# Fitting a minibinder to the helices of CbpM

How do we cover a strip of greasy side chains while satisfying the charges around it? That is the problem at this largely helical site on the chaperone modulatory protein CbpM from Alphaproteobacteria, where leucines and valines lie among glutamates and arginines.

Our target: MMRVDEIVEQIETLQRSDLDAWISEALISPQEDAGTLFFSEMECARIRLICTLHYELEIDAETVPVVLSLVDQLHQTRQRLLKLTAAVAAQDKAVQAAILAAIDLGDGIDEKS

Our starting minibinder, 84 residues long: MSRLSFEELKDIMKLVEPIVLVLSRLASNRDKSVLEKFADDLGEYFLKAFRGVTSREYRAYRRRWRRFWRRFFRRLRRRRRRRR

Computed backbone of the complex, before any changes:
């Protein structure tokens, strides 16, 4: 967890006014504890990503949210797949086999029927 | 958090390749080192989701990630030279 002031100091290119704008636009989401705003390690990595995109690649302010939306959609889809896979892996072998059989039945084994 | 396999890392690299390719065309600053830095930042963002990975494993994943993007940008540079 990192305070808002700390990340502005850590990332040389980051302007506080831009960070505040990204928060207001919901491009990044701090957590609040006792009136102090914090960013998780994942949000800090996201902020670094935005800083490279906007300040260094010089992607304009209107295009940054579009790129982030694409990144987020890929991440969310991957995370949902990983979570589903982990949930199946946590099941008994009989349940796993039933799930795999149902998937194969839907994917092409039905052709012979 | 589940552990990241090297095959899963390869899948992630392939999934994000179109984003990096699009940025190589759309960015006002298309300097190769800046695009490589963006790819590094993207990798860090995705790899933070795999908690429970040892520091040794994390560094190995990051090395593979960087190697993939260095190869990608080398190929992209050859295509741009053909235009000229």
């Amino acid at each position: 967890m990192m305070r808002v002031d700390e990340i502005v100091e850590q990332i040389e290119t980051l302007q506080r006014s831009d960070l505040d704008a990204w928060i207001s636009e919901a491009l990044i989401s701090p957590q609040e504890d006792a009136g102090t705003l914090f960013f998780s390690e994942m949000e800090c990595a996201r902020i670094r990503l935005i800083c490279t995109l906007h300040y260094e690649l010089e992607i304009d302010a209107e295009t940054v949210p579009v790129v982030l939306s694409l990144v987020d959609q890929l991440h969310q889809t991957r995370q949902r797949l990983l979570k589903l896979t982990a949930a199946v892996a946590a099941q008994d072998k009989a349940v796993q086999a039933a799930i795999l059989a149902a998937i194969d039945l839907g994917d092409g084994i039905d052709e012979k029927s | 958090m589940s552990r990241l396999s090297f095959e899963e890392l390869k899948d992630i690299m392939k999934l994000v390749e179109p984003i990096v390719l699009v940025l190589s065309r759309l960015a006002s600053n298309r300097d190769k080192s800046v695009l490589e830095k963006f790819a590094d930042d993207l990798g860090e963002y995705f790899l933070k989701a795999f908690r429970g990975v040892t520091s040794r494993e994390y560094r190995a994943y990051r090395r593979r990630w960087r190697r993939f993007w260095r190869r990608f940008f080398r190929r992209l540079r050859r295509r741009r030279r053909r235009r000229r």

Every structure here is computed, and every outcome is inferred from those models, with nothing measured. Each design makes replacements in the running best, which at first is the starting binder.

## Design 1

Here we examine lysine in place of Ile19 and leucine in place of Phe38. Ile19 rests against target Val71 and Leu74, while Phe38 covers target Leu49, Thr52, Leu53 and Leu57.

Predicted binding is greatly diminished, and no reliable complex emerges. Burying lysine's charge is a likely cause, though the two replacements are not tested separately.

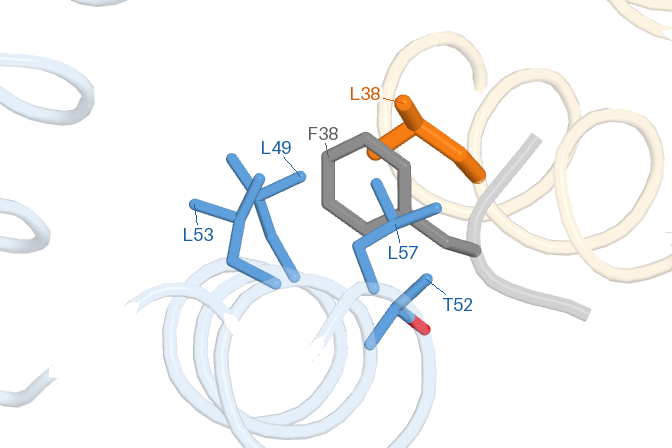
Leucine (orange) in place of Phe38 (gray), with target Leu49, Thr52, Leu53 and Leu57 in blue. Here and below, any dashes link polar atoms that lie close in one sampled model; only those that persist from model to model count as bonds in the text.

## Design 2

Now take isoleucine in place of Leu23 and tyrosine in place of Lys37. Leu23 nestles among target Leu53, Ile59 and Val67; Lys37 touches target Thr52 and forms a salt bridge with target Glu56.

Against the running best, the prediction is far worse, with the binder's placement uncertain. Tyrosine cannot keep the salt bridge, and isoleucine, branching nearer the backbone, may fit poorly.

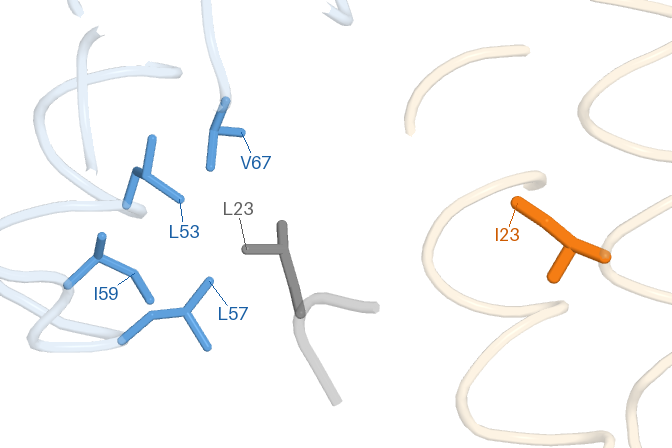
Isoleucine in place of Leu23, overlaid on the earlier pose near target Leu53, Ile59 and Val67.

## Design 3

We have phenylalanine in place of Leu15, which grazes target Leu74 and Arg78, and alanine in place of Lys37, the partner of target Glu56.

The effect on predicted binding is negative. The model offers no dependable contacts, but losing the charge pair could contribute.

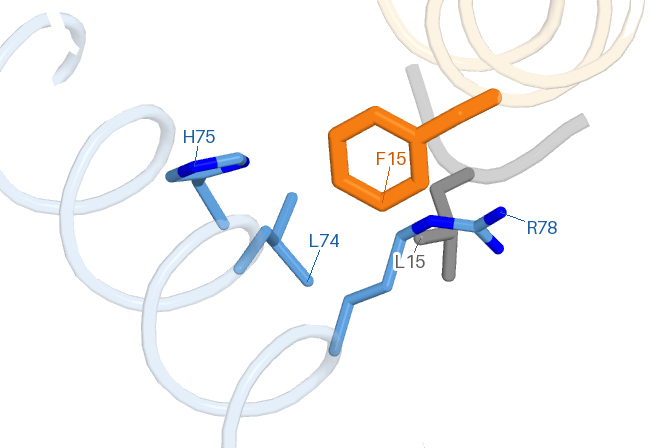
Phenylalanine in place of Leu15, near target Leu74, His75 and Arg78.

## Design 4

Consider arginine in place of both Ser28 and Phe46. Ser28 shares a backbone hydrogen bond with target Leu57, and Phe46 lies against target Val71 and His75.

Modelled binding is sharply diminished, and the docking is unresolved. A charged group may be unwelcome beside the target's valine.

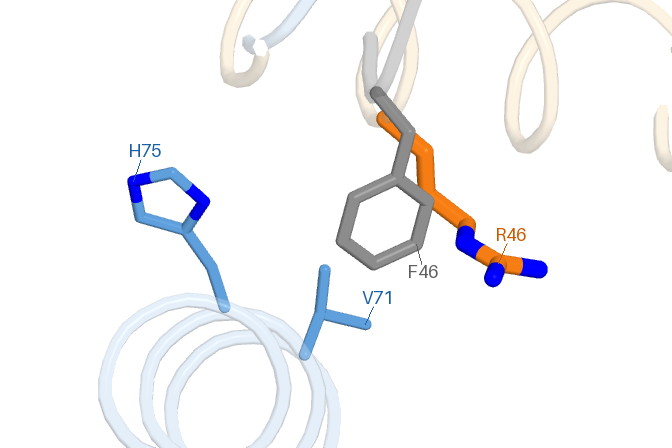
Arginine in place of Phe46, beside target Val71 and His75.

## Design 5

Next come lysine in place of Glu8, which brushes target Arg78 and Leu82, and phenylalanine in place of Leu42, which contacts target Leu49 and Val71.

Compared with the running best, this is predicted to be far worse, with no trustworthy arrangement. The ring may crowd the interface, and lysine may repel the target's arginine.

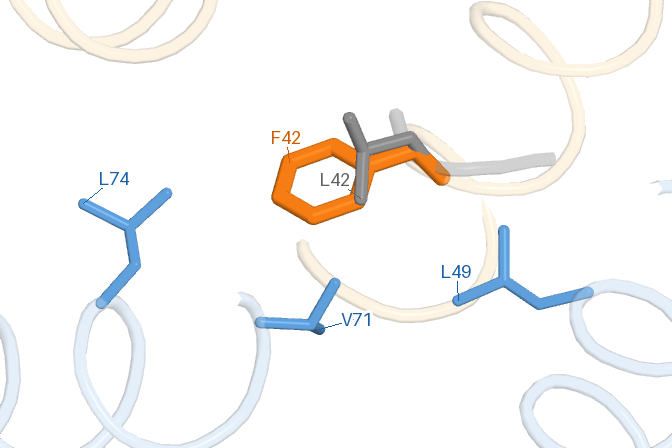
Phenylalanine in place of Leu42, with target Leu49, Val71 and Leu74.

## Design 6

This design has tyrosine in place of Val34, which touches target Glu56 and Leu57, and histidine in place of Phe38, which covers the target's leucine cluster.

The computed effect on binding is strongly negative, leaving the pose in doubt. Histidine is plausibly too polar for those leucines, and tyrosine may be too bulky.

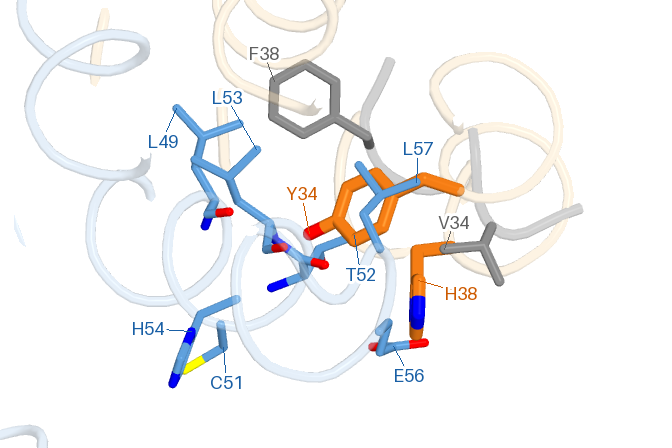
Histidine in place of Phe38 and tyrosine in place of Val34, overlaid on the earlier pose by target Leu53, Glu56 and Leu57.

## Design 7

Here we examine leucine in place of Asn29, serine in place of Lys37 and aspartate in place of Glu44. Asn29 hydrogen-bonds to the backbone of target Glu56 and Leu57. The other two pair with target Glu56 and Arg48, respectively.

Expected binding falls steeply, and no convincing complex forms. Disturbing several polar contacts together may be responsible.

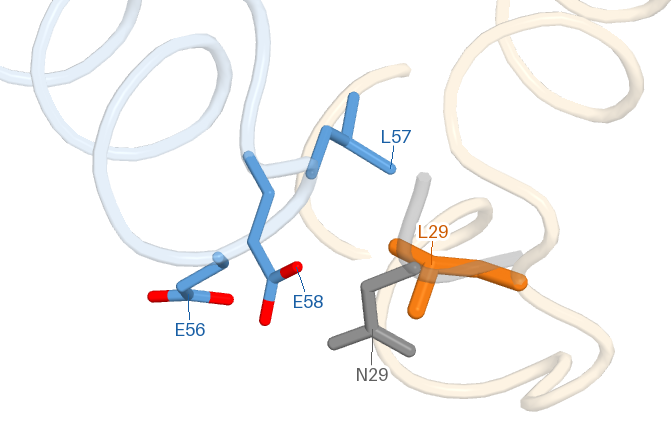
Leucine in place of Asn29, beside target Glu56, Leu57 and Glu58.

## Design 8

Take lysine in place of Tyr45 and methionine in place of Ala49. Both original residues touch target Met42; the tyrosine also meets target Ala45 and Val71 and hydrogen-bonds to target Arg46.

Relative to the running best, the prediction is far worse, with no settled pose. One likely problem is trading a broad ring for a positive charge beside an arginine.

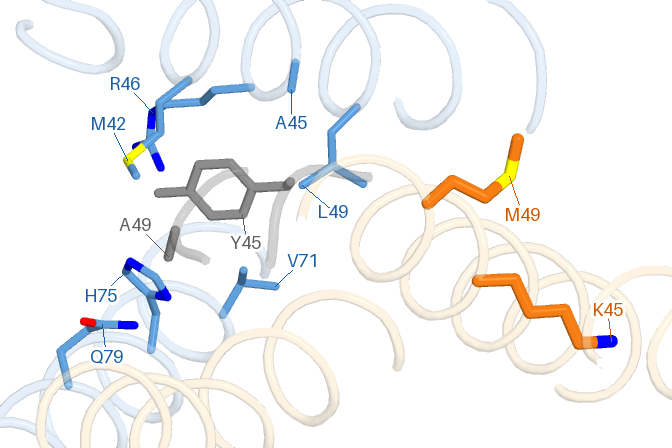
Lysine in place of Tyr45 and methionine in place of Ala49, overlaid on the earlier pose by target Met42, Arg46 and Val71.

## Design 9

Now we have leucine in place of Ala27, histidine in place of Val34 and tyrosine in place of Leu35. All three original residues touch target Leu57.

The effect on modelled binding is negative, and the geometry is unreliable. Three larger side chains may overfill the space around one leucine.

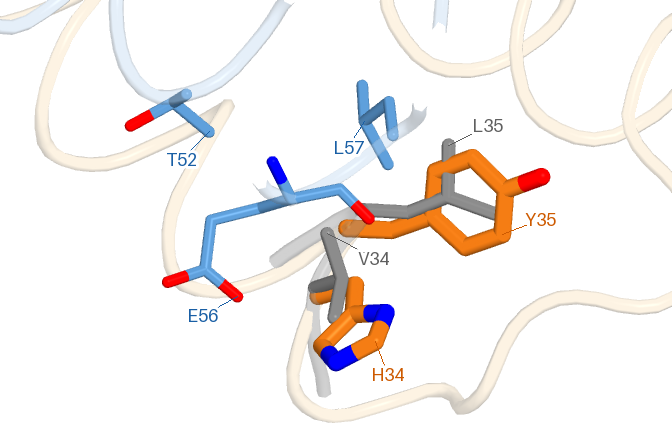
Histidine in place of Val34 and tyrosine in place of Leu35, near target Thr52, Glu56 and Leu57.

## Design 10

Consider lysine in place of Arg30, which has no persistent target contact, and threonine in place of Ala49, which touches target Met42.

Predicted binding is enhanced, and this becomes the running best. Lys30 reaches target Leu57 and forms a salt bridge with target Glu58. Thr49 keeps the methionine contact and hydrogen-bonds to target His75. Either new polar link could explain the gain.

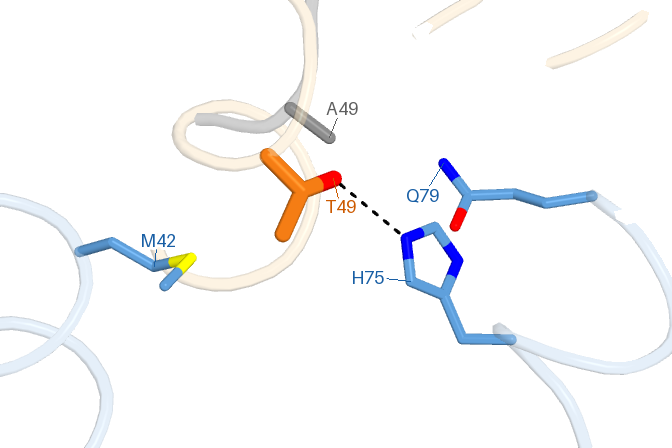
Threonine in place of Ala49, with target Met42, His75 and Gln79.

## Design 11

Next are leucine in place of Phe46, asparagine in place of Lys48 and lysine in place of Tyr58. Phe46 meets target Val71 and His75, Lys48 pairs with target Glu41 and touches target Met42, and Tyr58 has no regular target partner.

Against the running best, the prediction is better, so all three carry forward. Leu46 touches target His75, Asn48 meets target Glu41 and Met42, and Lys58 stays unengaged. The salt bridges to target Glu41 and Arg48 disappear, so the contacts do not explain the improvement.

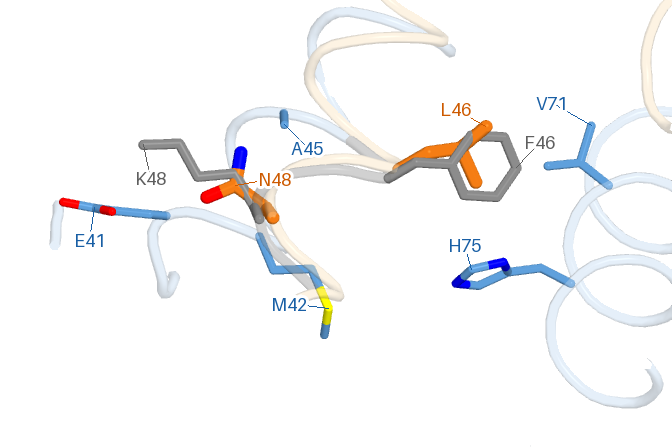
Asparagine in place of Lys48 and leucine in place of Phe46, near target Glu41, Met42, Val71 and His75.

## Design 12

We turn to aspartate in place of Glu7, which lacks a stable target contact, and glutamine in place of Glu8, which leans on target Arg78.

The predicted effect on binding is negative. Asp7 remains unengaged, and Gln8 shifts to target Leu82. Removing a negative charge near the arginine may matter, as may the loss of binder Lys30's salt bridge.

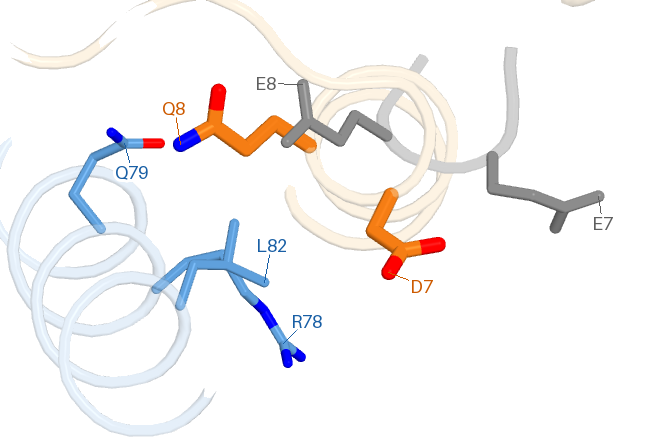
Glutamine in place of Glu8 and aspartate in place of Glu7, with target Arg78, Gln79 and Leu82.

## Design 13

Here we examine methionine in place of Leu35, which touches target Leu57, and leucine in place of Phe38, now against target Leu49, Leu53 and Leu57.

Computed binding is enhanced, giving a new running best. Both new residues touch target Leu57, Leu38 also keeps target Leu53, and binder Met1 gains target Leu82. Flexible aliphatic chains may suit this patch. Since Leu38 is tolerated here, Lys19 looks the likelier culprit in design 1.

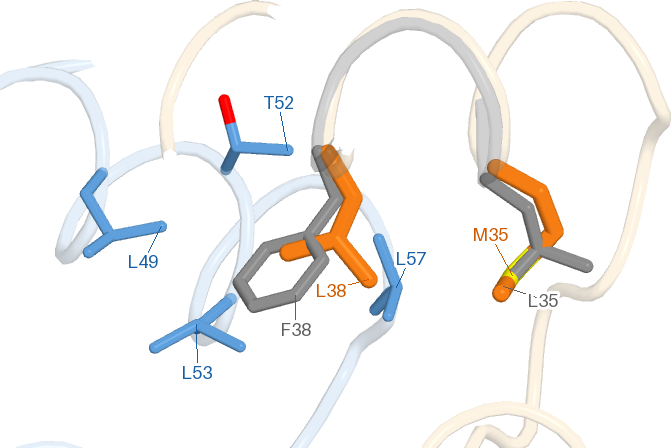
Leucine in place of Phe38 and methionine in place of Leu35, by target Leu49, Leu53 and Leu57.

## Design 14

Take tyrosine in place of Lys37 and histidine in place of Tyr45. Lys37 pairs with target Glu56. Tyr45 spans target Met42, Ala45, Leu49 and Val71, and hydrogen-bonds to target Arg46 and Asp72.

Beside the running best, the prediction is far worse, without a credible pose. The salt bridge is forfeited, and histidine probably cannot match tyrosine's reach.

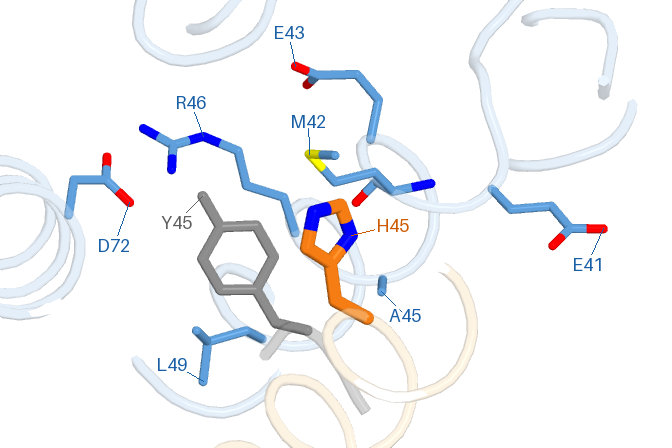
Histidine in place of Tyr45, overlaid on the earlier pose near target Met42, Arg46 and Asp72.

## Design 15

Now come phenylalanine in place of Tyr45, tyrosine in place of Leu46 and valine in place of Thr49. Tyr45 hydrogen-bonds to target Arg46 and Asp72; the others contact target His75, Thr49 with a hydrogen bond.

The effect on expected binding is negative. Phe45 and Val49 retain some packing but lose those hydrogen bonds. Tyr46 gains one to the backbone of target Val71, apparently too little compensation for two missing hydroxyls.

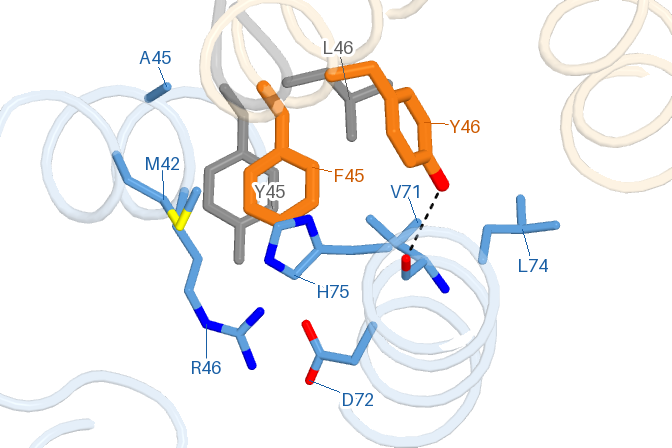
Phenylalanine in place of Tyr45 and tyrosine in place of Leu46, with target Arg46, Val71, Asp72 and His75.

## Design 16

Consider serine in place of Met1, leucine in place of Ala27 and glycine in place of Ser28. Met1 touches target Leu82, Ala27 touches target Leu57, and Ser28 bonds to that leucine's backbone.

Predicted binding is diminished. Leu27 keeps its neighbour, but Ser1 and Gly28 disengage, and binder Ile19 loses target Leu70, Val71 and Leu74. The altered loop may displace the binder's first helix.

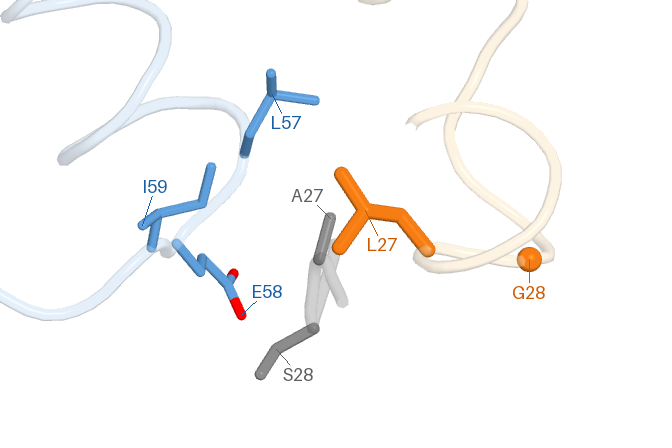
Leucine in place of Ala27 and glycine in place of Ser28, beside target Leu57, Glu58 and Ile59.

## Design 17

This design has serine in place of Asp11, which forms a salt bridge with target Arg78, and leucine in place of Ala27, against target Leu57.

Versus the running best, the computed result is worse. Ser11 offers the arginine only a hydrogen bond, Leu27 keeps its contact, and binder Ile19 loses target Leu70. Lost charge or added bulk could outweigh the contacts gained elsewhere.

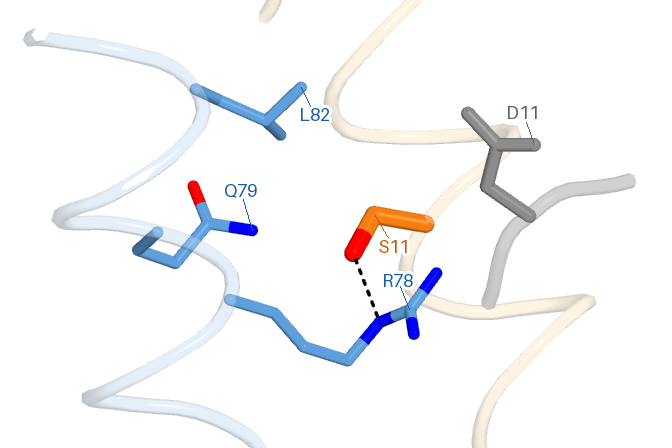
Serine in place of Asp11, near target Arg78, Gln79 and Leu82.

## Design 18

We have leucine in place of Ala27 and tyrosine in place of Met35, both at positions touching target Leu57.

The modelled effect on binding is negative. Both keep that contact and Leu27 adds target Ile59, but binder Ile19 loses target Leu70 and Val71. Extra bulk here may loosen packing farther along the interface.

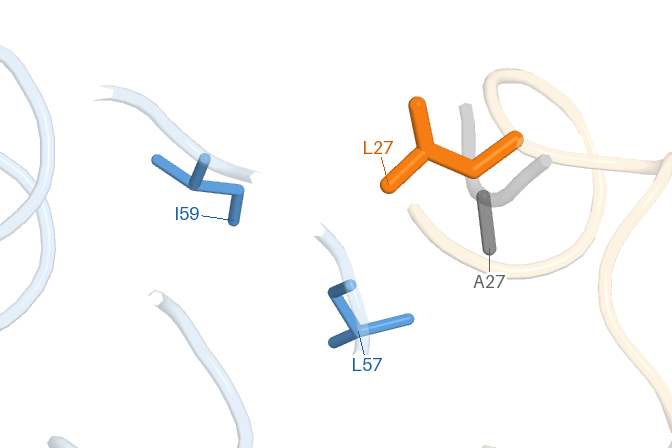
Leucine in place of Ala27 by target Leu57 and Ile59, with the earlier binder overlaid on the new pose.

## What CbpM asks of a binder

The overall best is design 13, predicted to bind far better than the start. It carries Lys30, Met35, Leu38, Leu46, Asn48, Thr49 and Lys58.

Its sequence: MSRLSFEELKDIMKLVEPIVLVLSRLASNKDKSVMEKLADDLGEYLLNTFRGVTSREKRAYRRRWRRFWRRFFRRLRRRRRRRR

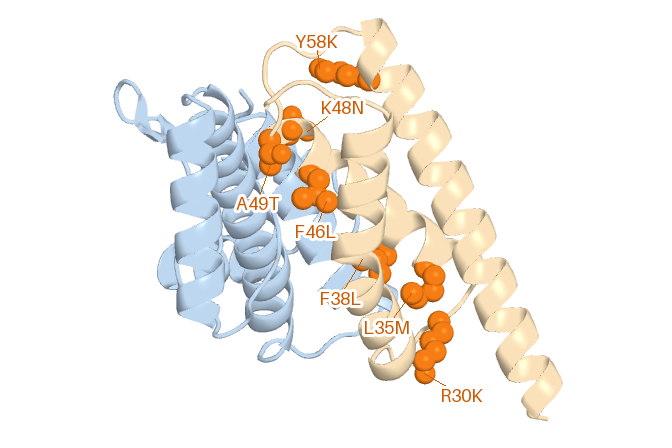
The final complex, with the target pale blue, the binder pale orange and side chains differing from the start as orange spheres.

Replacements always come in groups here, so individual preferences remain inferences. The predictions favor an aliphatic binder core of Ile19, Leu23, Leu38 and Leu42 against the target's leucines and valines. Around target Leu57, they favor the binder's small Ala27, nonpolar Val34 and Met35, and backbone hydrogen bonds from Ser28 and Asn29.

They also favor hydroxyls where packing meets polar groups: binder Tyr45 toward target Arg46 and Asp72, and binder Thr49, alongside Leu46, toward target His75. At the edges, binder Lys37 complements target Glu56, while binder Glu8 and Asp11 complement target Arg78. Binder Lys30's salt bridge is absent from the final model, making it a less certain guide.

The predictions argue against putting charge into the greasy strip, removing those hydroxyls or the charges facing target Glu56 and Arg78, and crowding target Leu57 with larger side chains.